Client: The target is thiamine biosynthesis protein ThiS from Chloroflexota: MINIILNGKEIKINKLLSVQQLLIKENLDKKMLAVAINGSIIERQDYEQTIIEEEDRIEIVRPVGGG

The starting antibody Fv is: VH: QITLKESGPTLVKPTQTLTLTCTFSGFSLSAINVRVSWIRQPPGKALEWLALIRFGNNRHNNPSLKSRLTVTKDTSKNQVVLTMTNMDPVDTATYYCARLNYYGSFEYWGQGTLVTVSS VL: DIQMTQSPSSLSTSVGDRVTITCRASQGDSNFFAWYQQKPGKAPKLLIYEASSLQSGVASRFSGSGSGTDFTFTISSLQPEDVATYFCQQSLKRPYTFGQGTKLEIK

This is the structural model for those sequences.
């Protein structure tokens, strides 16, 4: 288990979890989202190969669509 | 086919800033899953991990060296650069760059460069 | 930080002998461990990753086992070219740390 910060909150996740796997775990994998790790935007094509590391600060946000 | 090569000065004086460059060939540093570290080994002693750099400029330094370390990368030159301030004779070591595998093991290493710190 | 205690610190044995080296981590409950070979004047060479997985191109006489905090590296039949220093590394938690090494010599 590793500690990360997701949208400002500390959570624990398994080591070697990809961005795609995190989105699946959070029931967000089928939504239109923007993902950043430590201020770097992660493109959707890279979600599966981007491995989350201890103390990563992850922001998952909905693109502005109105609402 | 993948190679890493360290370059930079081999002799520095105490208090000077060390700058080492790792040149990477056979693969692109722009790939999202590529992680590179700097590791040093004082003569006759254990290896010490210094820093990790990942996609973009996401990086982690060994806290034992505090703010003395800066690691950057230039993807256009396929290079990673280590800067270490306020060098001291205890920093005398062979400095390596290495690429991590998926599990955090160091799969590819440069040949290393000995940096001697003396007046 | 996770401290790595490796034993023995040196070992002298004969060609064909079985060699066993151990590494103990101060904490952990995983298999994020690796073993390296280093010859004088050379960079380390990865032999074993994930505690027991053999790196590509490495001879099958090398093996690793263990999990959690106790790890073992084995050479099933020592060859002359295996004279080197061997050390473990944990990749569970930064800063990544290395064992002090075991210097292996032939009698």
């Amino acid at each position: 288990m590793i500690n990360i910060i997701l949208n400002g909150k500390e959570i624990k996740i398994n080591k070697l979890l990809s961005v795609q796997q995190l989105l699946i775990k959070e029931n967000l994998d089928k939504k239109m989202l923007a993902v950043a790790i430590n201020g770097s935007i992660i493109e959707r094509q890279d979600y599966e190969q981007t491995i989350i590391e201890e103390e990563d600060r992850i922001e998952i946000v909905r693109p502005v669509g109105g609402g | 086919q993948i190679t890493l090569k360290e370059s930079g000065p081999t002799l520095v004086k105490p208090t000077q800033t060390l700058t080492l460059t790792c040149t990477f060939s056979g693969f692109s540093l722009s790939a999202i899953n590529v992680r590179v570290s700097w590791i040093r080994q004082p003569p006759g002693k254990a290896l010490e991990w210094l820093a990790l750099i990942r996609f973009g400029n996401n990086r982690h330094n060994n806290p034992s060296l505090k703010s003395r370390l800066t690691v950057t990368k230039d993807t256009s030159k396929n290079q990673v650069v280590l800067t270490m301030t306020n060098m001291d004779p205890v920093d005398t070591a062979t400095y390596y760059c290495a690429r991590l595998n998926y599990y955090g093991s160091f799969e590819y290493w440069g040949q290393g460069t000995l940096v001697t710190v003396s007046s | 930080d996770i401290q790595m205690t490796q034993s023995p610190s040196s070992l002298s044995t004969s060609v064909g002998d079985r060699v066993t080296i151990t590494c103990r981590a101060s904490q952990g409950d995983s298999n994020f461990f690796a073993w390296y070979q280093q010859k004088p004047g050379k960079a380390p060479k990865l032999l074993i990753y994930e505690a027991s997985s053999l790196q590509s191109g490495v001879a099958s006489r090398f093996s690793g086992s263990g999990s959690g905090t106790d790890f073992t590296f084995t050479i099933s039949s020592l060859q002359p070219e295996d004279v080197a220093t061997y050390f473990c590394q944990q990749s569970l938690k930064r800063p990544y740390t290395f064992g002090q090494g075991t210097k292996l010599e032939i009698k």

Consultant: Every structure here is a computed model, and the binding outcomes are predictions rather than measurements.

Client: Numbering sequentially along the heavy chain (HC) and light chain (LC), the first candidate has HC I32N and R54N. Ile32 rests against target Asp46 and Gln49. Arg54 touches target Glu53, hydrogen-bonds to the Ile51 backbone and forms a salt bridge with Asp56.

Consultant: It ranks lower than the start, which remains the running best. No reliable binding arrangement emerges, but asparagine plausibly replaces neither isoleucine's nonpolar surface nor arginine's reach and charge.

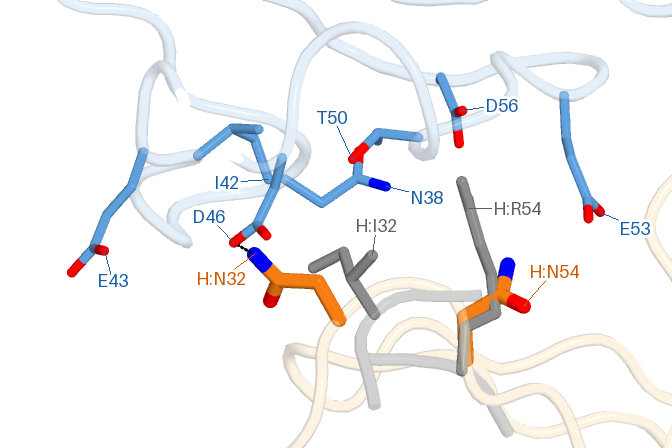
HC I32N and R54N, with old side chains gray, new ones orange, and target residues including Asp46, Glu53 and Asp56 blue. The close-ups each come from a single predicted structure, whose polar contacts are dashed; the text goes by what most predictions agree on, which may be fewer bonds.

Client: What about HC Y103M with LC F32D? Both original rings contact target Leu16, and Phe32 also meets target Lys15.

Consultant: Predicted binding is about unchanged, so neither is kept. Met103 still touches Leu16 and Asp32 forms a salt bridge with Lys15, but LC Ser91 and Leu92 lose their backbone hydrogen bonds to that lysine. Gains and losses may cancel.

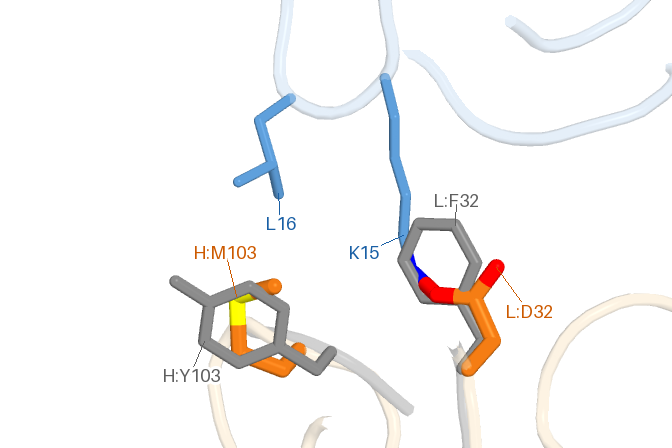
HC Y103M and LC F32D beside target Lys15 and Leu16.

Client: And HC Y102F with Y103W? Both tyrosines touch target Leu16, while Tyr102 also hydrogen-bonds to its backbone and contacts target Ile51.

Consultant: The pair is predicted to weaken binding. Its placement is uncertain, though phenylalanine lacks a hydrogen-bonding group and tryptophan may be too bulky.

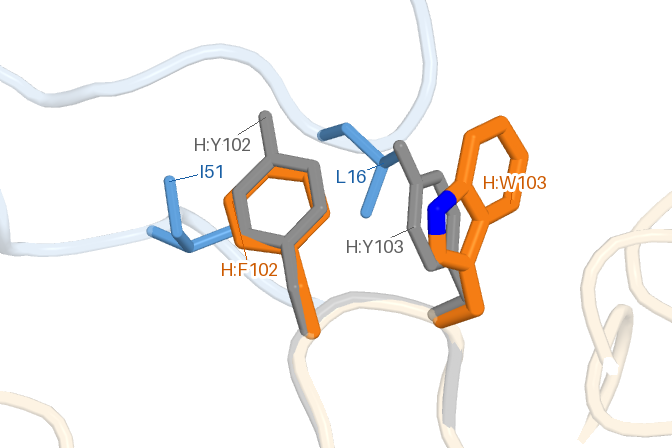
HC Y102F and Y103W near target Leu16 and Ile51.

Client: Take HC R35K with LC R94Y. Both arginines form salt bridges with target Glu53, and Arg94 hydrogen-bonds to the backbone of target Glu54.

Consultant: This is predicted to destabilize the complex. The new contacts are unclear, but less positive charge around Glu53 is a likely cost.

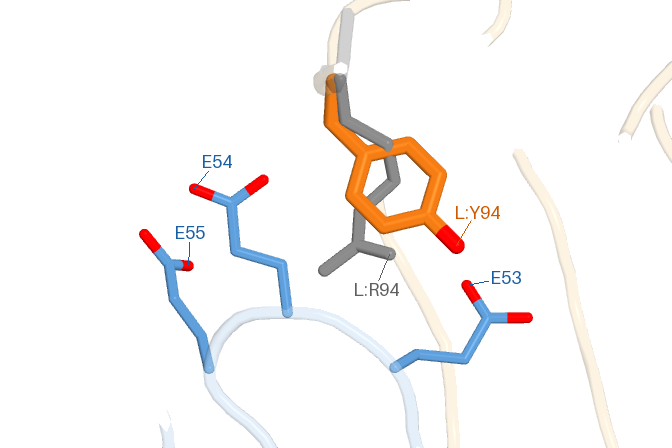
LC R94Y beside target Glu53, Glu54 and Glu55.

Client: How about HC Y103E and LC N31Y? Tyr103 lies against target Leu16, while Asn31 has no consistent contact.

Consultant: Together they are predicted to strengthen binding, making this the running best. Tyr31 lies against target Lys15 and Leu16, while Glu103 only grazes Leu16. HC Asn33 and Arg35 gain contacts with target Gln49 and Ile51, respectively, although the LC backbone hydrogen bonds to Lys15 disappear. The new ring may cover that loop better, but neither substitution is tested alone.

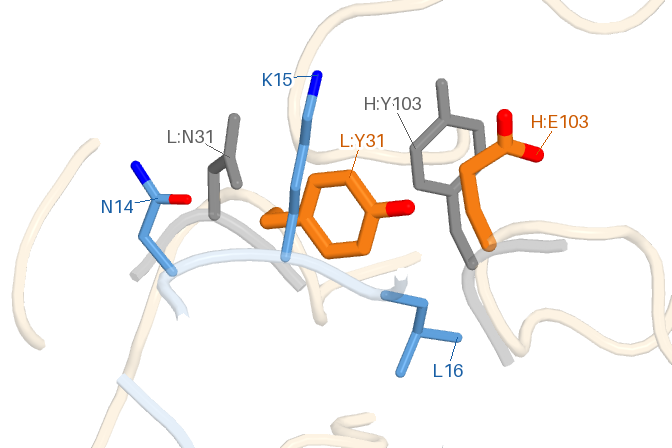
HC Y103E and LC N31Y near target Asn14, Lys15 and Leu16.

Client: On that background, what do HC L52D and LC Y96L do? Both original residues just brush target Glu53.

Consultant: They are predicted to diminish binding sharply and are dropped. There is no dependable model of the contacts, but aspartate might repel Glu53, and losing the tyrosine might disturb how the antibody chains fit together.

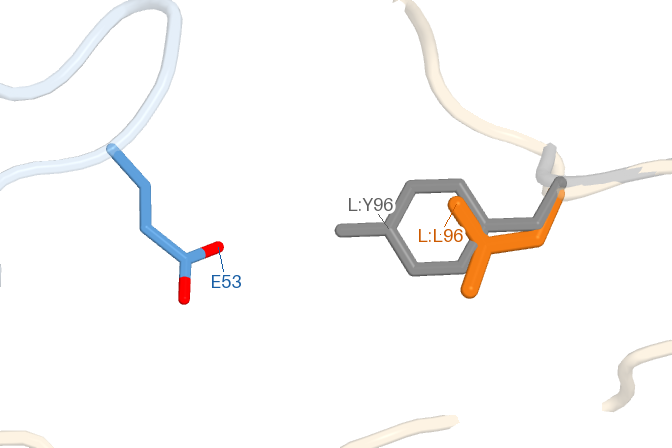
LC Y96L near target Glu53.

Client: Next come HC R54W and Y102W. Arg54 engages target Ile51, Glu53 and Asp56. Tyr102 now hydrogen-bonds to target Gln21 and the Ser18 backbone, and touches Ile51.

Consultant: That candidate ranks far lower than the running best and cannot be placed reliably. Tryptophan cannot replace arginine's salt bridges, and the large rings may crowd Ile51.

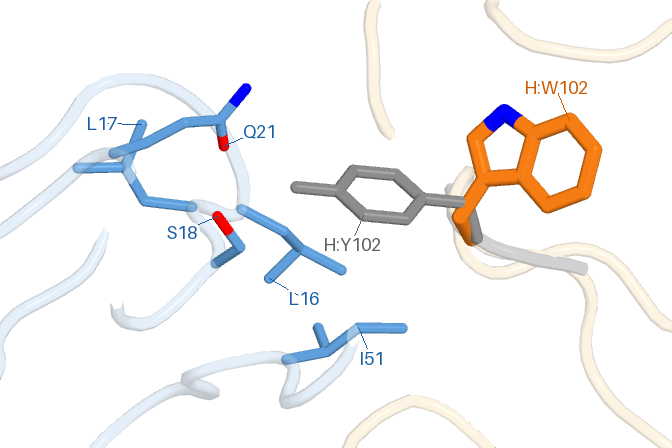
HC Y102W among target Leu16, Ser18, Gln21 and Ile51.

Client: What of HC I32K with Y102R? Ile32 contacts target Asp46, Gln49 and Thr50, and Tyr102 meets target Ser18, Gln21 and Ile51.

Consultant: These are predicted to boost binding, and both carry forward. Lys32 forms a salt bridge with Asp46. Arg102 keeps the Gln21 and Ile51 contacts and adds a salt bridge to target Glu48, plus a hydrogen bond to its backbone. Positive charge probably suits this acidic helix, though the individual contributions are unresolved.

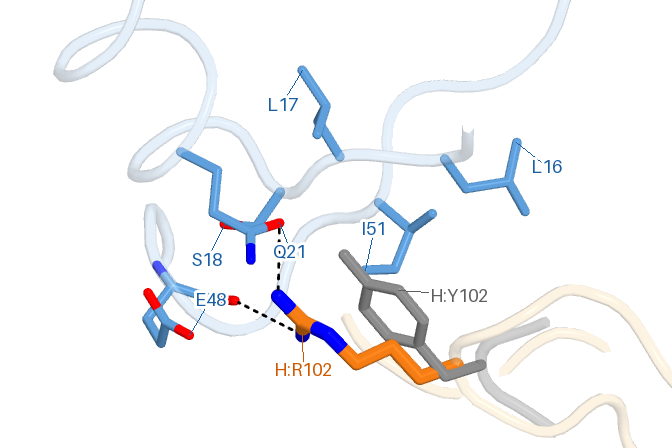
HC Y102R among target Ser18, Gln21, Glu48 and Ile51.

Client: Consider HC R35V and R54K. Both arginines contact target Ile51 and pair with Glu53, and Arg54 also pairs with target Asp56.

Consultant: The combination is predicted to weaken binding greatly, with no trustworthy arrangement to inspect. Valine removes a charge, and lysine may not reproduce the hydrogen bonds of arginine's broad tip.

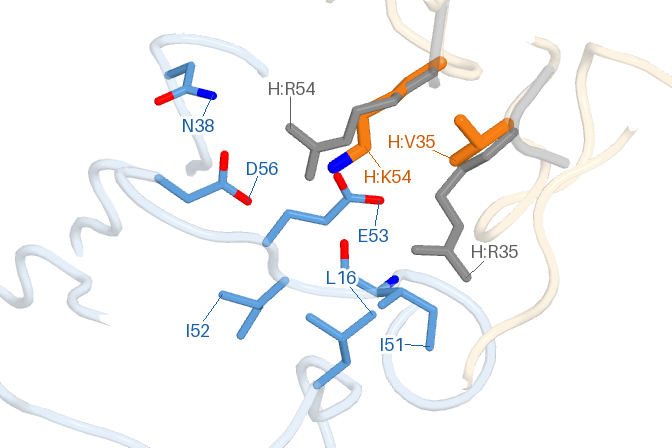
HC R35V and R54K near target Ile51, Glu53 and Asp56.

Client: And HC K32L with N58R? Lys32 pairs with target Asp46 and touches Gln49, while Asn58 hydrogen-bonds to target Asn38.

Consultant: It ranks far lower, and its contacts are unresolved. Leucine gives up the salt bridge and arginine may be too long beside Asn38, but either could be responsible.

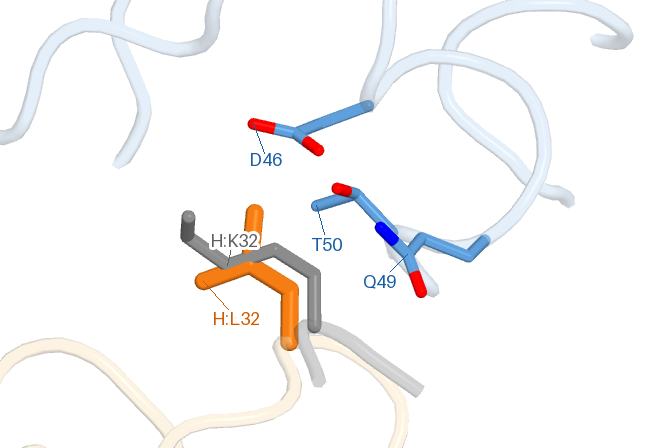
HC K32L beside target Asp46, Gln49 and Thr50.

Client: What happens with HC F55E and LC D29N? Phe55 nestles among target Ile37, Ser40, Ile42 and Thr50. Asp29 hydrogen-bonds to the backbone of target Met1.

Consultant: They are predicted to destabilize the complex severely. No convincing fit emerges, but pushing a charge into a largely nonpolar patch is probably costly. The share due to D29N is unknown.

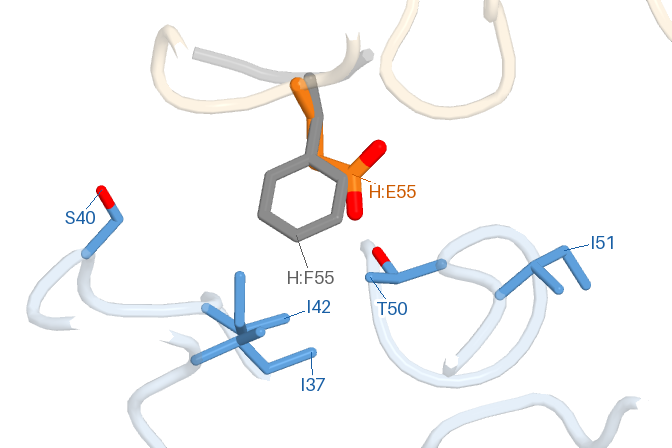
HC F55E among target Ile37, Ser40, Ile42 and Thr50.

Client: Then there is HC K32I with N33S. Both current residues touch target Gln49, and Lys32 has its salt bridge to target Asp46.

Consultant: This ranks higher and becomes the running best. The restored Ile32 lies against target Asp46, Gln49 and Thr50, while Ser33 keeps the Gln49 contact. The salt bridge therefore looks dispensable, perhaps because a branched nonpolar residue and a smaller neighbour fit this surface better.

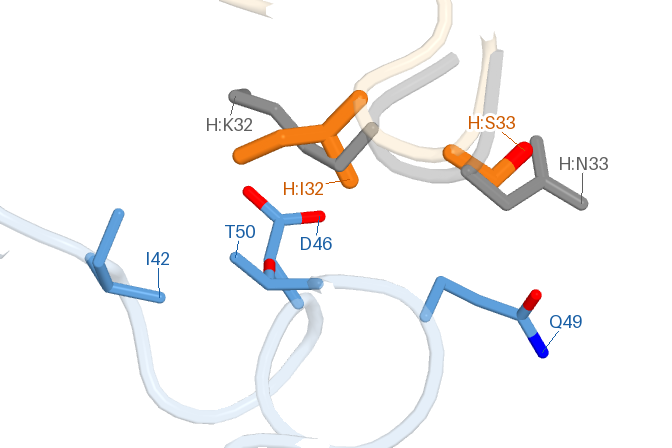
HC K32I and N33S near target Asp46, Gln49 and Thr50.

Client: How do HC N58D and LC Y31D fare? Asn58 hydrogen-bonds to target Asn38, and Tyr31 now rests on target Asn14 and Lys15.

Consultant: They are predicted to diminish binding. Asp58 retains the hydrogen bond, but Asp31 makes no lasting contact, and LC Asp29 lets go of target Met1. Lost aromatic packing may explain it, as may extra negative charge facing an acidic target.

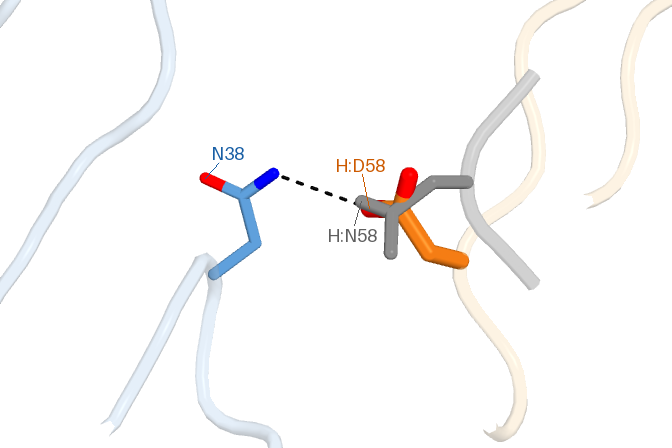
HC N58D beside target Asn38.

Client: What about HC R35G with LC L92Y? Arg35 touches target Ile51 and pairs with Glu53. Leu92 only skims target Met1, Ile2 and Glu54.

Consultant: This candidate ranks far lower, without a credible bound structure. Glycine removes the side chain that meets Glu53, and tyrosine may not fit where leucine does.

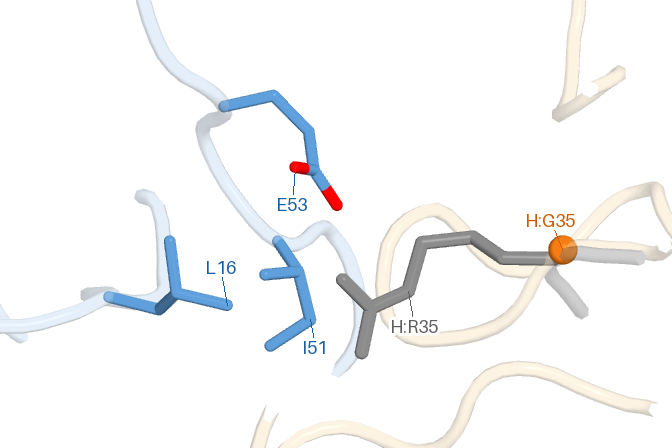
HC R35G near target Leu16, Ile51 and Glu53.

Client: And HC R54Y with F55Y? Arg54 engages target Ile51, Glu53 and Asp56, while Phe55 covers target Ile37, Ile42 and Thr50.

Consultant: The tyrosines are predicted to weaken binding greatly. Their contacts cannot be assigned, but the first removes a charge and the second may press a hydroxyl against nonpolar side chains.

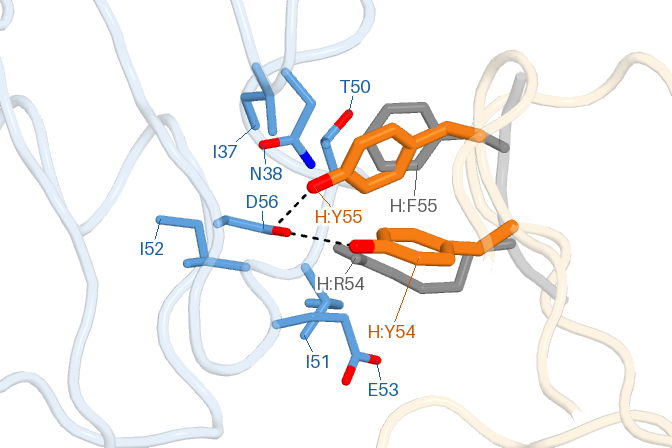
HC R54Y and F55Y near target Ile37, Thr50, Glu53 and Asp56.

Client: Take HC V36A with LC Y31N. Val36 has no regular target contact, and Tyr31 touches target Asn14 and Lys15.

Consultant: That ranks lower than the running best. Neither new residue holds a contact, and LC Asp29 again loses target Met1. This fits a useful role for the ring, although alanine could also loosen the HC core.

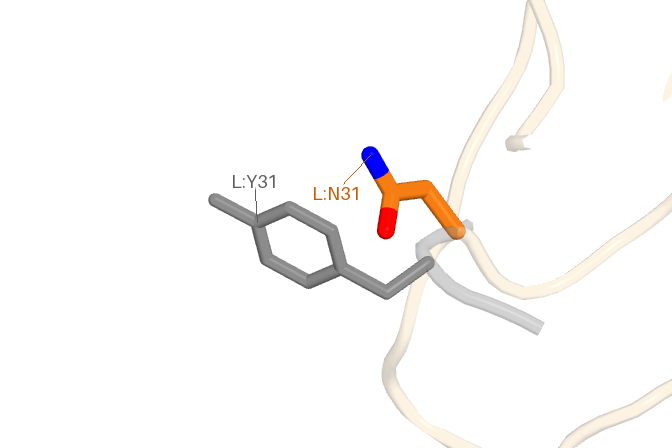
LC Y31N, with no target residue close enough to draw.

Client: What do HC R102I and LC F33L do? Arg102 engages the side chain and backbone of target Glu48 and touches Ile51. Phe33 makes no consistent contact.

Consultant: They are predicted to diminish binding substantially. Ile102 keeps the Ile51 contact but loses Glu48, suggesting that nonpolar contact alone is insufficient. Leu33 stays off the target but might act indirectly, since neighbouring LC Phe32 loses target Asn14.

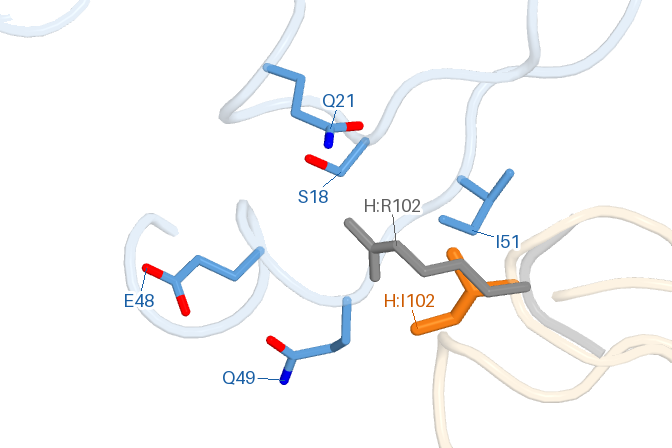
HC R102I among target Gln21, Glu48 and Ile51.

Client: And HC R54H with LC Y31N? Arg54 meets target Ile51, Glu53 and Asp56, and Tyr31 meets target Asn14 and Lys15.

Consultant: The pair is predicted to destabilize the complex greatly, leaving its geometry uncertain. Histidine, shorter and mostly neutral, probably cannot maintain the Asp56 salt bridge, and the LC ring is lost too.

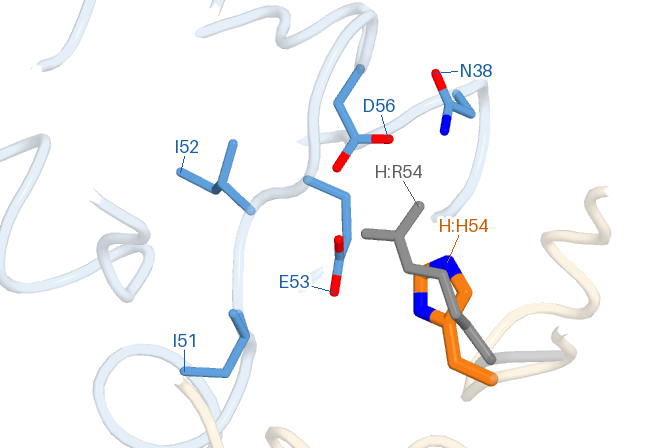
HC R54H near target Ile51, Glu53 and Asp56.

Client: Which design is best overall?

Consultant: The one carrying HC N33S, Y102R and Y103E with LC N31Y. It ranks far higher than the start, with moderate confidence in its modelled interface. Its sequence is: VH: QITLKESGPTLVKPTQTLTLTCTFSGFSLSAISVRVSWIRQPPGKALEWLALIRFGNNRHNNPSLKSRLTVTKDTSKNQVVLTMTNMDPVDTATYYCARLNREGSFEYWGQGTLVTVSS VL: DIQMTQSPSSLSTSVGDRVTITCRASQGDSYFFAWYQQKPGKAPKLLIYEASSLQSGVASRFSGSGSGTDFTFTISSLQPEDVATYFCQQSLKRPYTFGQGTKLEIK

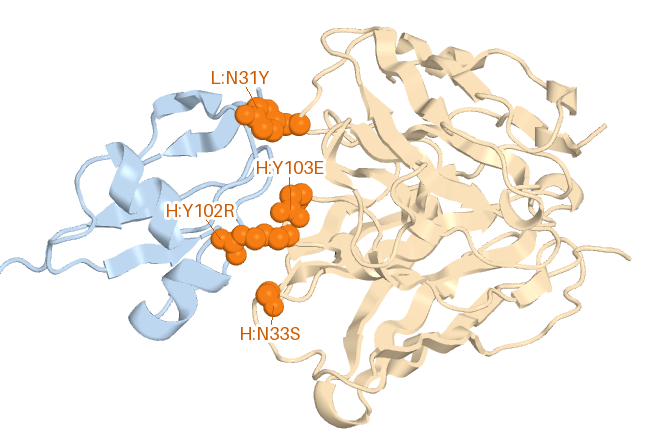
The final complex, with the target pale blue, the binder pale orange and side chains differing from the start as orange spheres.

Client: So what does this target want from a binder?

Consultant: The predictions favor arginines facing its acidic residues: HC Arg35 at target Glu53, HC Arg54 at target Asp56 and HC Arg102 at target Glu48. Each also contacts target Ile51, so reach and shape probably matter alongside charge.

They also favor nonpolar or aromatic cover, with HC Phe55 over target Ile37 and Ile42, HC Ile32 against target Gln49 and Thr50, and LC Tyr31 and Phe32 along the target's Lys15 loop. Hydrogen bonds complete the modelled interface, from HC Asn58 to target Asn38 and from LC Asp29 and Arg94 to the target backbone.

They argue against replacing those arginines, putting acidic residues at HC 52 or 55, or removing the ring at LC 31. Because the substitutions come in pairs, each single-position preference remains an inference.